# Reading a nanobody interface, mutant by mutant

A tryptophan sits beside a tyrosine on a helix of our target, a DUF2007 domain-containing protein from Desulfurococcales. Nearby lie an arginine, a glutamate and a strand rich in phenylalanine.

Target sequence: MIGRITGSTITLQEAMNYWDLRSVLEVLNPLLVEHGYEPVFFFEGTPVLGQGGFSVIIKLSKELAPSDRRLVKRILEANGFKVVEEDQR

Starting nanobody: EVQLVESGGGLVQPGGSLRLSCAASGRTDDIEFVGWYRQAPGKGRELVAGILVFFGAIGYADSVKGRFTISRDNAKNTLYLQMNSLRPEDTAVYYCAFGPVLSRNSSTFDLDYWGQGTLVTVSS

Predicted complex (target, then binder):
């Protein structure tokens, strides 16, 4: 499972099942809301047709502050995600 | 038990718009996925748009992104599909479908509830 952080976007990729995604989102969503990021969630893939895993994309209203980015990364790693950070200047 | 009733289909010219509605009744507290599927003659059913209920995550098929908008009215227990800039290839029977949470060993939802379908025809 890959967690990709690109400024104001967090992408959770290659999830093997819905429950893996839901458990980490139950931790992330309240944090993002409390810190004012106004997260909006999208998914890609077909959850019904058995075509393998799918991805969740989290769009934020602003870039993650450095401290929040580190916290998100730690949460993702604790939940089995390999984190990839992209340098978006 | 959930009952689904679609409405809003019809004949429309290319470039036109339609709004589909799916009224749900019964117990929906175990439903995690709600969505619209379509089936053209001689083809399989394909996902058009869906919502993962717990977080409100929205997904679209690539062929409809930017043209179709899925939305939900929780108070009315109704799912909508706003279809703009319709093309002849959008011609299909459109179904709404609701699925409960699947087992932990599945990467897909088992969609237990389907409507009867509403026909959308896009033709000059």
């Amino acid at each position: 499972m890959i967690g990709r952080i690109t400024g104001s976007t967090i992408t959770l990729q290659e999830a093997m099942n819905y429950w893996d995604l839901r458990s980490v989102l139950e931790v992330l969503n309240p944090l993002l809301v409390e810190h004012g990021y106004e997260p909006v969630f999208f998914f890609e893939g077909t959850p019904v047709l058995g075509q393998g895993g799918f991805s969740v994309i989290i769009k934020l209203s602003k870039e993650l502050a450095p401290s929040d980015r580190r916290l998100v990364k730690r949460i993702l790693e604790a939940n089995g995600f390999k984190v990839v950070e992209e340098d978006q200047r | 038990e959930v009952q689904l009733v679609e409405s809003g289909g019809g004949l429309v010219q290319p470039g036109g718009s339609l709004r589909l509605s799916c009224a749900a009744s019964g117990r929906t507290d175990d439903i995690e996925f709600v969505g619209w599927y379509r089936q053209a003659p001689g083809k399989g059913r394909e996902l058009v748009a869906g919502i993962l209920v717990f977080f409100g995550a929205i997904g679209y098929a690539d062929s409809v992104k930017g043209r179709f908008t899925i939305s939900r009215d929780n108070a009315k227990n109704t799912l909508y599909l706003q279809m703009n800039s319709l093309r002849p290839e959008d011609t299909a029977v459109y179904y709404c479908a609701f699925g409960p949470v699947l087992s932990r060993n599945s990467s897909t939802f088992d969609l237990d509830y389907w409507g009867q379908g509403t026909l959308v025809t896009v033709s000059s």

All structures and binding effects here come from prediction, not laboratory experiment. Numbering runs sequentially along each chain, without an antibody scheme. Every mutation is in the binder, and each mutant is built on and compared with the working design, the best so far.

## Gly56→Asn + Ser107→Gly + Phe109→Leu

Problem: What would you expect from these mutations?

Solution: Expect stronger binding, probably. In CDR3, Phe109 rests against target Tyr18 and Pro47, whereas Leu109 lies against Val48 and forms a backbone hydrogen bond with Pro47. Gly107 and CDR2's Asn56 only graze the target, like their predecessors. A smaller side chain and a flexible glycine may help CDR3 settle, though neither is tested alone. All three carry forward.

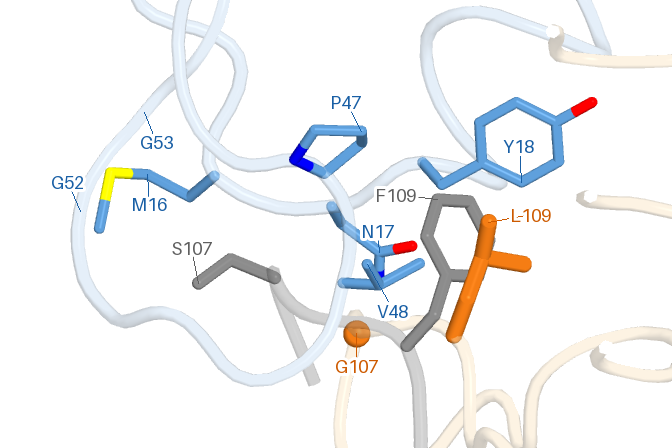
Phe109→Leu and Ser107→Gly near target Tyr18, Pro47 and Val48, with old side chains gray, new ones orange and target residues blue. Each close-up shows one of several predicted models, with close polar atoms joined by dashes; the text counts only contacts that most of the models share.

## Gly50→Ala + Gly59→Asp + Arg104→Glu

Problem: Could you say whether this change favors binding?

Solution: No, it is predicted to be very unfavorable. Arg104 lies against target Trp19, a natural pairing of cation and aromatic ring, but Glu104 finds no steady partner. In CDR2, Ala50 still just brushes target Phe43, while Asp59 presses a charge against it. Framework Lys65 also loses its salt bridge to target Glu44.

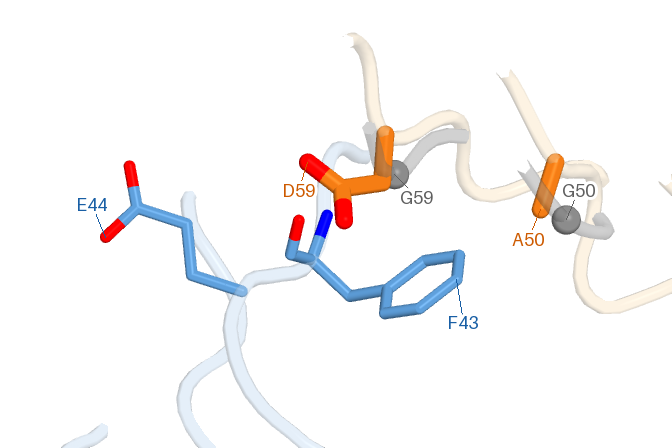
Gly59→Asp and Gly50→Ala beside target Phe43 and Glu44.

## Phe54→Ser + Asp110→Glu

Problem: Would ordering this mutant give us a better binder?

Solution: Yes, a better one is predicted. The binder's Phe54 leans on target Arg22 and Glu26; Ser54 instead hydrogen-bonds to Arg22, although binder Phe55 loses contact with that arginine. A small polar group plausibly suits this charged patch. Position 110 has no steady contact either way. We keep both mutations.

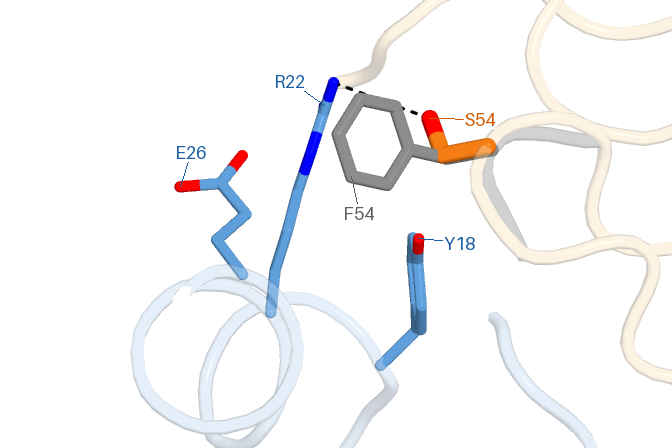
Phe54→Ser near target Tyr18, Arg22 and Glu26.

## Pro100→Glu + Leu102→Pro

Problem: Does this pair reduce binding?

Solution: No, predicted binding increases. Pro102 keeps leucine's backbone hydrogen bond to target Trp19 but packs against Tyr18 instead of Trp19. Binder Val101 gains contact with Trp19, and the backbones of Ser103 and Gly107 bond to Trp19 and Tyr18 respectively, while Leu52 leaves Tyr18. Position 100 stays off the target, so relocating the proline may act by reshaping CDR3. Both join the working design.

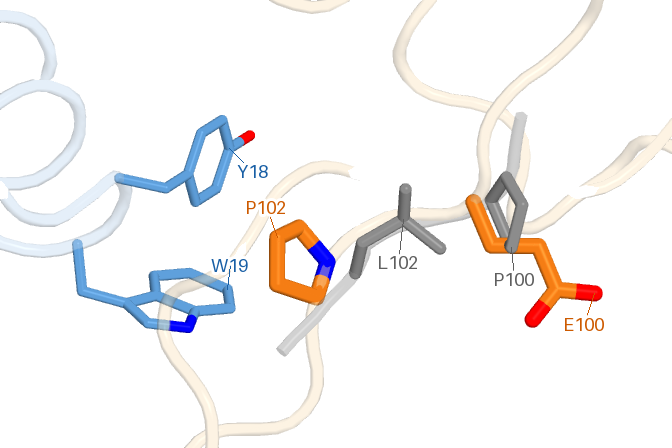
Leu102→Pro and Pro100→Glu with target Tyr18 and Trp19.

## Gly50→Arg + Ser103→Arg

Problem: Is it true that these mutations leave binding unaffected?

Solution: No, predicted binding drops sharply. Unlike glycine, Arg50 packs against target Phe43 and Glu44 and hydrogen-bonds to the backbone of Phe43 and Gly45. Arg103 retains the backbone bond to Trp19, and binder Ser106 adds another. Binder Phe33 loses target Pro47, but the contacts hardly explain so large a fall.

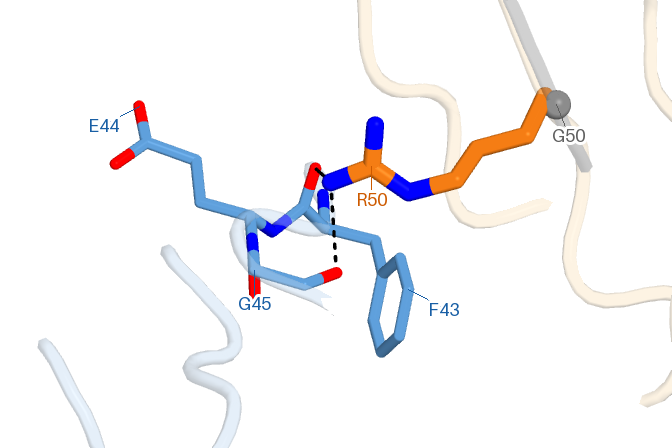
Gly50→Arg beside target Phe43, Glu44 and Gly45.

## Glu32→Gln + Ser103→Asp

Problem: What would you expect from moving a negative charge this way?

Solution: Expect weaker binding, likely. CDR1's Gln32 preserves glutamate's hydrogen bond and packing with target Tyr18, and Asp103 still bonds to Trp19 through its backbone. Binder Ser54, however, switches from target Arg22 to Tyr18. Removing an acid near that arginine may contribute.

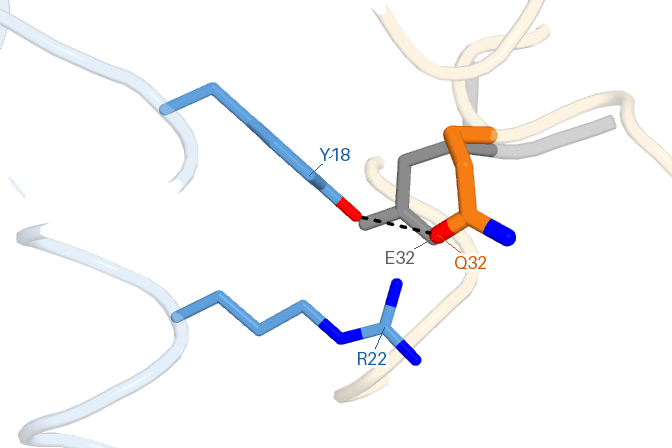
Glu32→Gln near target Tyr18 and Arg22.

## Ser54→Asp + Pro102→Ser

Problem: Is this a favorable change?

Solution: No, the prediction is unfavorable. Asp54 turns the hydrogen bond with target Arg22 into a salt bridge, but sits near the like-charged Glu26. Ser102 loses proline's hold on target Tyr18 and Trp19, and binder Ser103, Arg104 and Gly107 lose their contacts there too, suggesting a loosened loop.

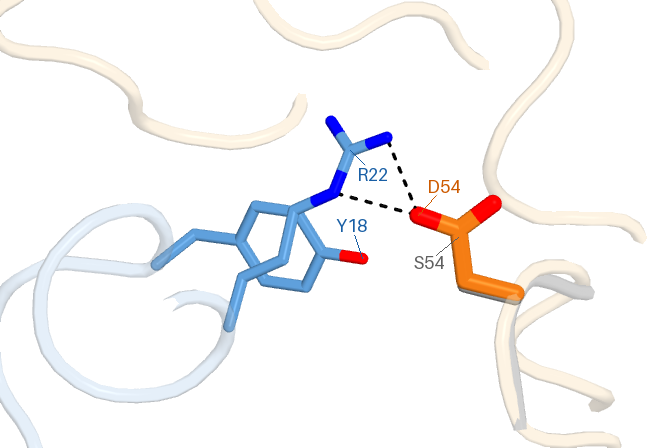
Ser54→Asp with target Tyr18 and Arg22.

## Asn56→Gly + Pro102→Leu + Leu109→Phe

Problem: Would restoring these starting residues give us a better binder?

Solution: No, a far worse one is predicted. Phe109 reaches target Tyr18, Pro47 and Val48, where leucine now touches just Pro47, and position 56 still skims Phe41. But Leu102 only grazes target Trp19, and binder Ser103 loses its bond there. Extra packing at 109 apparently cannot compensate.

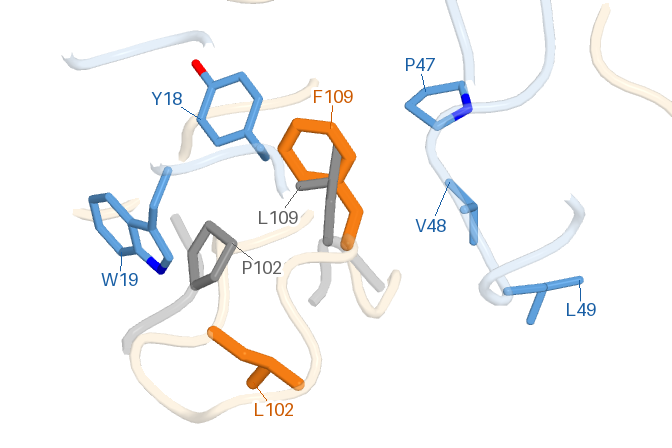
Leu109→Phe and Pro102→Leu with target Tyr18, Trp19, Pro47 and Val48.

## Ser54→Asp + Thr108→Ile

Problem: Does this combination reduce binding?

Solution: No, predicted binding holds about level. Asp54 again pairs with target Arg22 while approaching Glu26, so attraction and repulsion may cancel. Ile108 packs against target Leu49, which threonine only brushes. This points to Pro102→Ser as the likelier cost in the earlier Asp54 mutant. The working design stands.

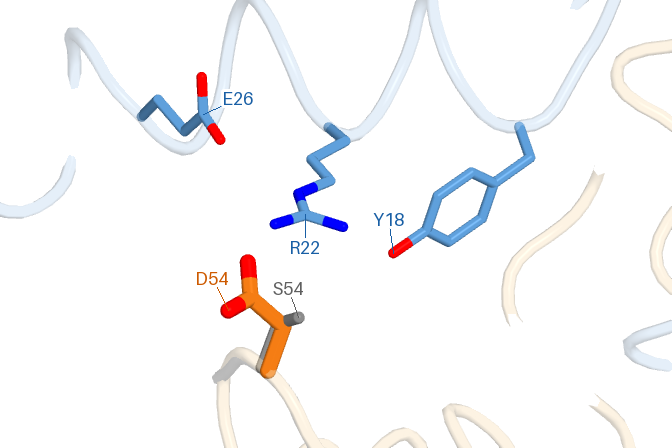
Ser54→Asp near target Tyr18, Arg22 and Glu26.

## Phe55→Trp + Ile58→Leu

Problem: Is it true that binding is unaffected by this pair?

Solution: Yes, essentially, in the prediction. Trp55 keeps target Leu25 and Phe41, trading Glu26 and Asn29 for Arg22. Leu58 preserves the backbone bonds to target Phe41 and Phe43. Binder Glu32, Ser54 and Pro102 lose hydrogen bonds, so the contacts do not fully explain the tie. Neither mutation is kept.

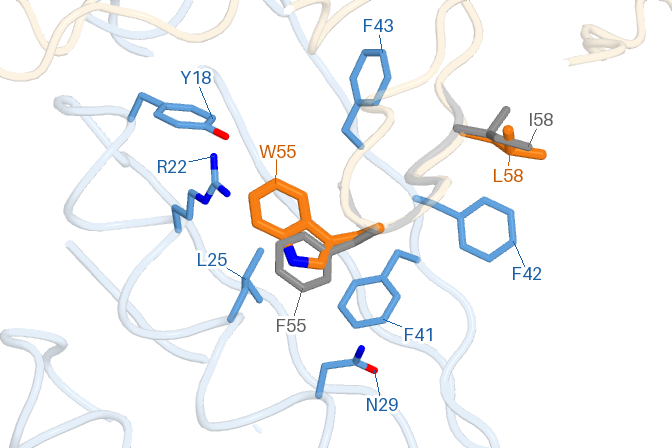
Phe55→Trp and Ile58→Leu with target Arg22, Leu25, Phe41 and Phe43.

## Ile58→Gln + Thr108→Met

Problem: What would you expect here?

Solution: Expect roughly unchanged binding. Gln58 makes the same bonds to target Phe41 and Phe43, as befits a contact between backbones. Met108 reaches further than threonine, resting on target Leu49 and Gly50, without evident reward. We keep neither.

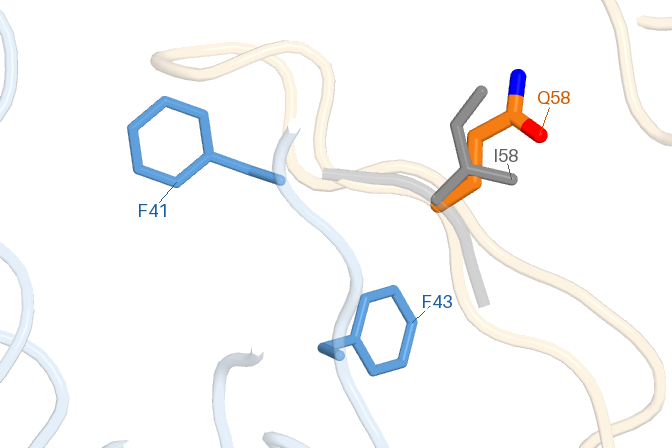
Ile58→Gln alongside target Phe41 and Phe43.

## Gly59→Tyr + Pro102→Ile + Gly107→Leu

Problem: Could you say whether these larger side chains are favorable?

Solution: No, they are predicted to be strongly unfavorable. Tyr59 adds packing on target Phe43 and Glu44, and binder Leu52 regains Tyr18. However, Ile102 has no steady contact, Leu107 loses glycine's backbone bond to Tyr18, and binder Ser54 releases Arg22. Proline and glycine may permit a loop shape their replacements disfavor.

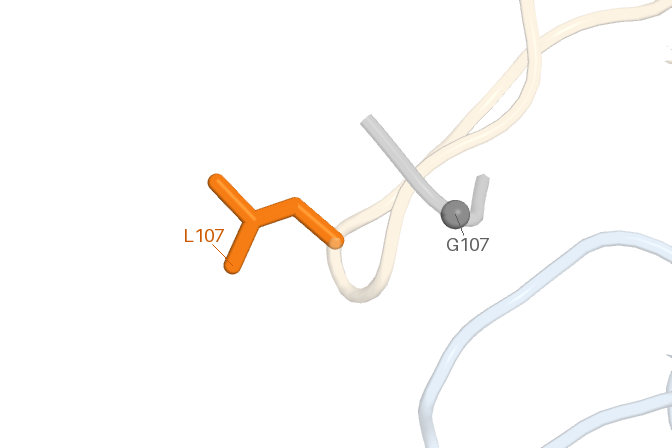
Gly107→Leu, with the old binder overlaid on the new pose and no target residue near enough to draw.

## Gly50→Lys + Leu52→Ile + Ser54→Asn

Problem: Would ordering this CDR2 mutant give us a better binder?

Solution: No, a much worse one is predicted. Lys50 presses on target Phe43, Ile52 trades target Phe54 for Tyr18, and Asn54 lacks serine's bond to Arg22. Binder Phe55 exchanges target Asn29 for Arg22, while Phe33 and Ala57 lose target Pro47 and Phe42. Alanine, arginine and lysine at 50 all accompany large losses, suggesting little room there, though none is isolated.

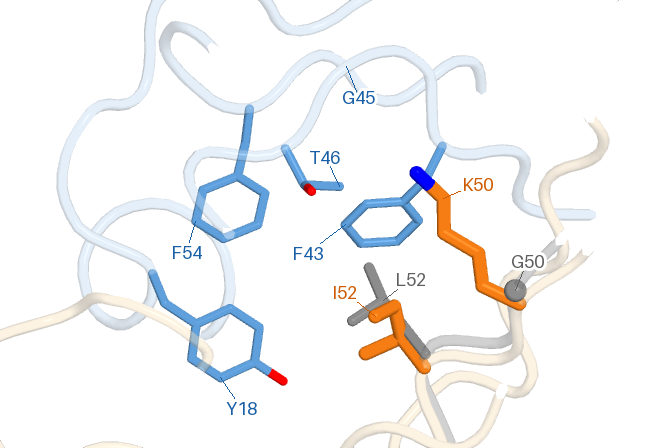
Leu52→Ile and Gly50→Lys near target Tyr18, Phe43 and Phe54.

## Glu32→Ile + Ile51→Tyr + Ser54→Lys

Problem: Do these mutations reduce binding?

Solution: Yes, predicted binding falls. Ile32 still packs on target Tyr18, now joined by binder Val101, but cannot hydrogen-bond as glutamate does. Lys54 bridges to target Glu26 yet brings positive charge near Arg22, serine's former partner. Position 51 only skims target Phe43 in either form.

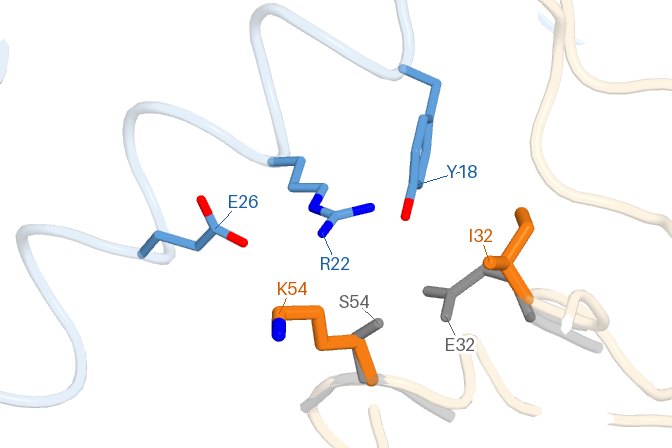
Ser54→Lys and Glu32→Ile with target Tyr18, Arg22 and Glu26.

## Ser54→Arg + Phe55→Val + Ile58→Arg

Problem: Is it true that binding is indifferent to this change?

Solution: No, binding is predicted to drop. Arg54 replaces a hydrogen bond with like-charge contact against target Arg22. Val55 retains only target Leu25, apparently too short to reach Glu26, Asn29 and Phe41. Arg58 keeps its backbone bonds, but binder Pro102 loses its bond to target Trp19.

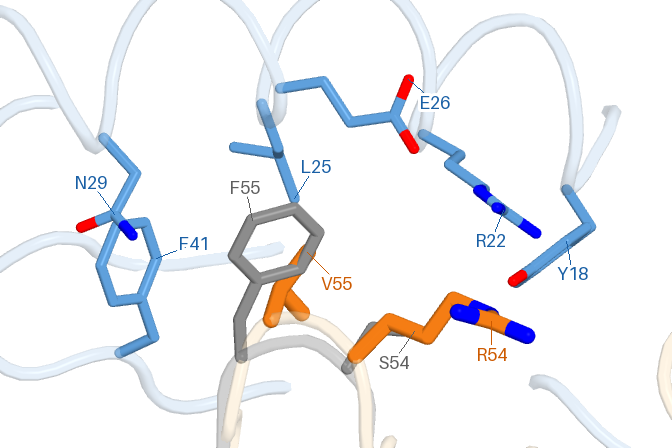
Phe55→Val and Ser54→Arg near target Arg22, Leu25, Glu26, Asn29 and Phe41.

## Ala57→Phe + Ile58→Met + Pro102→Phe

Problem: What would you expect from this trio?

Solution: Expect much weaker binding, likely. Where alanine touches target Phe41 and Phe42, Phe57 reaches Leu25, Phe41, Phe43 and Val56. Met58 keeps the backbone bonds and adds Phe42, and binder Leu52 regains target Tyr18. Yet Phe102 has no steady contact, and every mutant replacing Pro102 fares worse, which implicates this position.

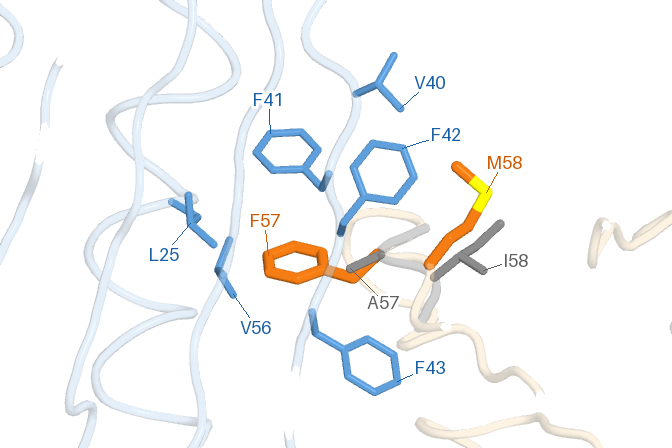
Ala57→Phe and Ile58→Met among target Leu25, Phe41, Phe42, Phe43 and Val56.

## What this target wants

The best design carries Phe54→Ser + Gly56→Asn + Pro100→Glu + Leu102→Pro + Ser107→Gly + Phe109→Leu + Asp110→Glu. It is predicted to bind far better than the start, with moderate confidence in its interface.

Final sequence: EVQLVESGGGLVQPGGSLRLSCAASGRTDDIEFVGWYRQAPGKGRELVAGILVSFNAIGYADSVKGRFTISRDNAKNTLYLQMNSLRPEDTAVYYCAFGEVPSRNSGTLELDYWGQGTLVTVSS

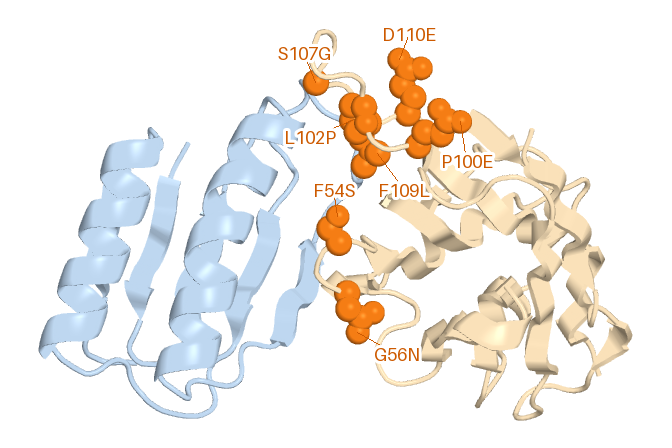
The final complex, with the target pale blue, the binder pale orange and side chains differing from the start as orange spheres.

The predictions favor a CDR3 shaped around target Tyr18 and Trp19: proline at 102, glycine at 107, backbone bonding from Ser103, and Val101 and Arg104 against the tryptophan. Binder Glu32 supplies a hydrogen bond to Tyr18, and Leu109 covers target Pro47.

In CDR2, they favor a small polar residue at 54, facing target Arg22, and an aromatic at 55, spanning target Leu25 and Phe41. Position 58 bonds to the target strand through its backbone and tolerates leucine or glutamine. Binder Phe33, Leu47, Leu52 and Ala57 supply nonpolar packing along that strand, and Lys65 pairs with target Glu44.

They disfavor replacing Pro102 or Glu32, enlarging the binder's Gly50 or Gly59, and placing positive charge at 54, although each lesson comes from combined mutations. Added contacts alone do not promise better predicted binding.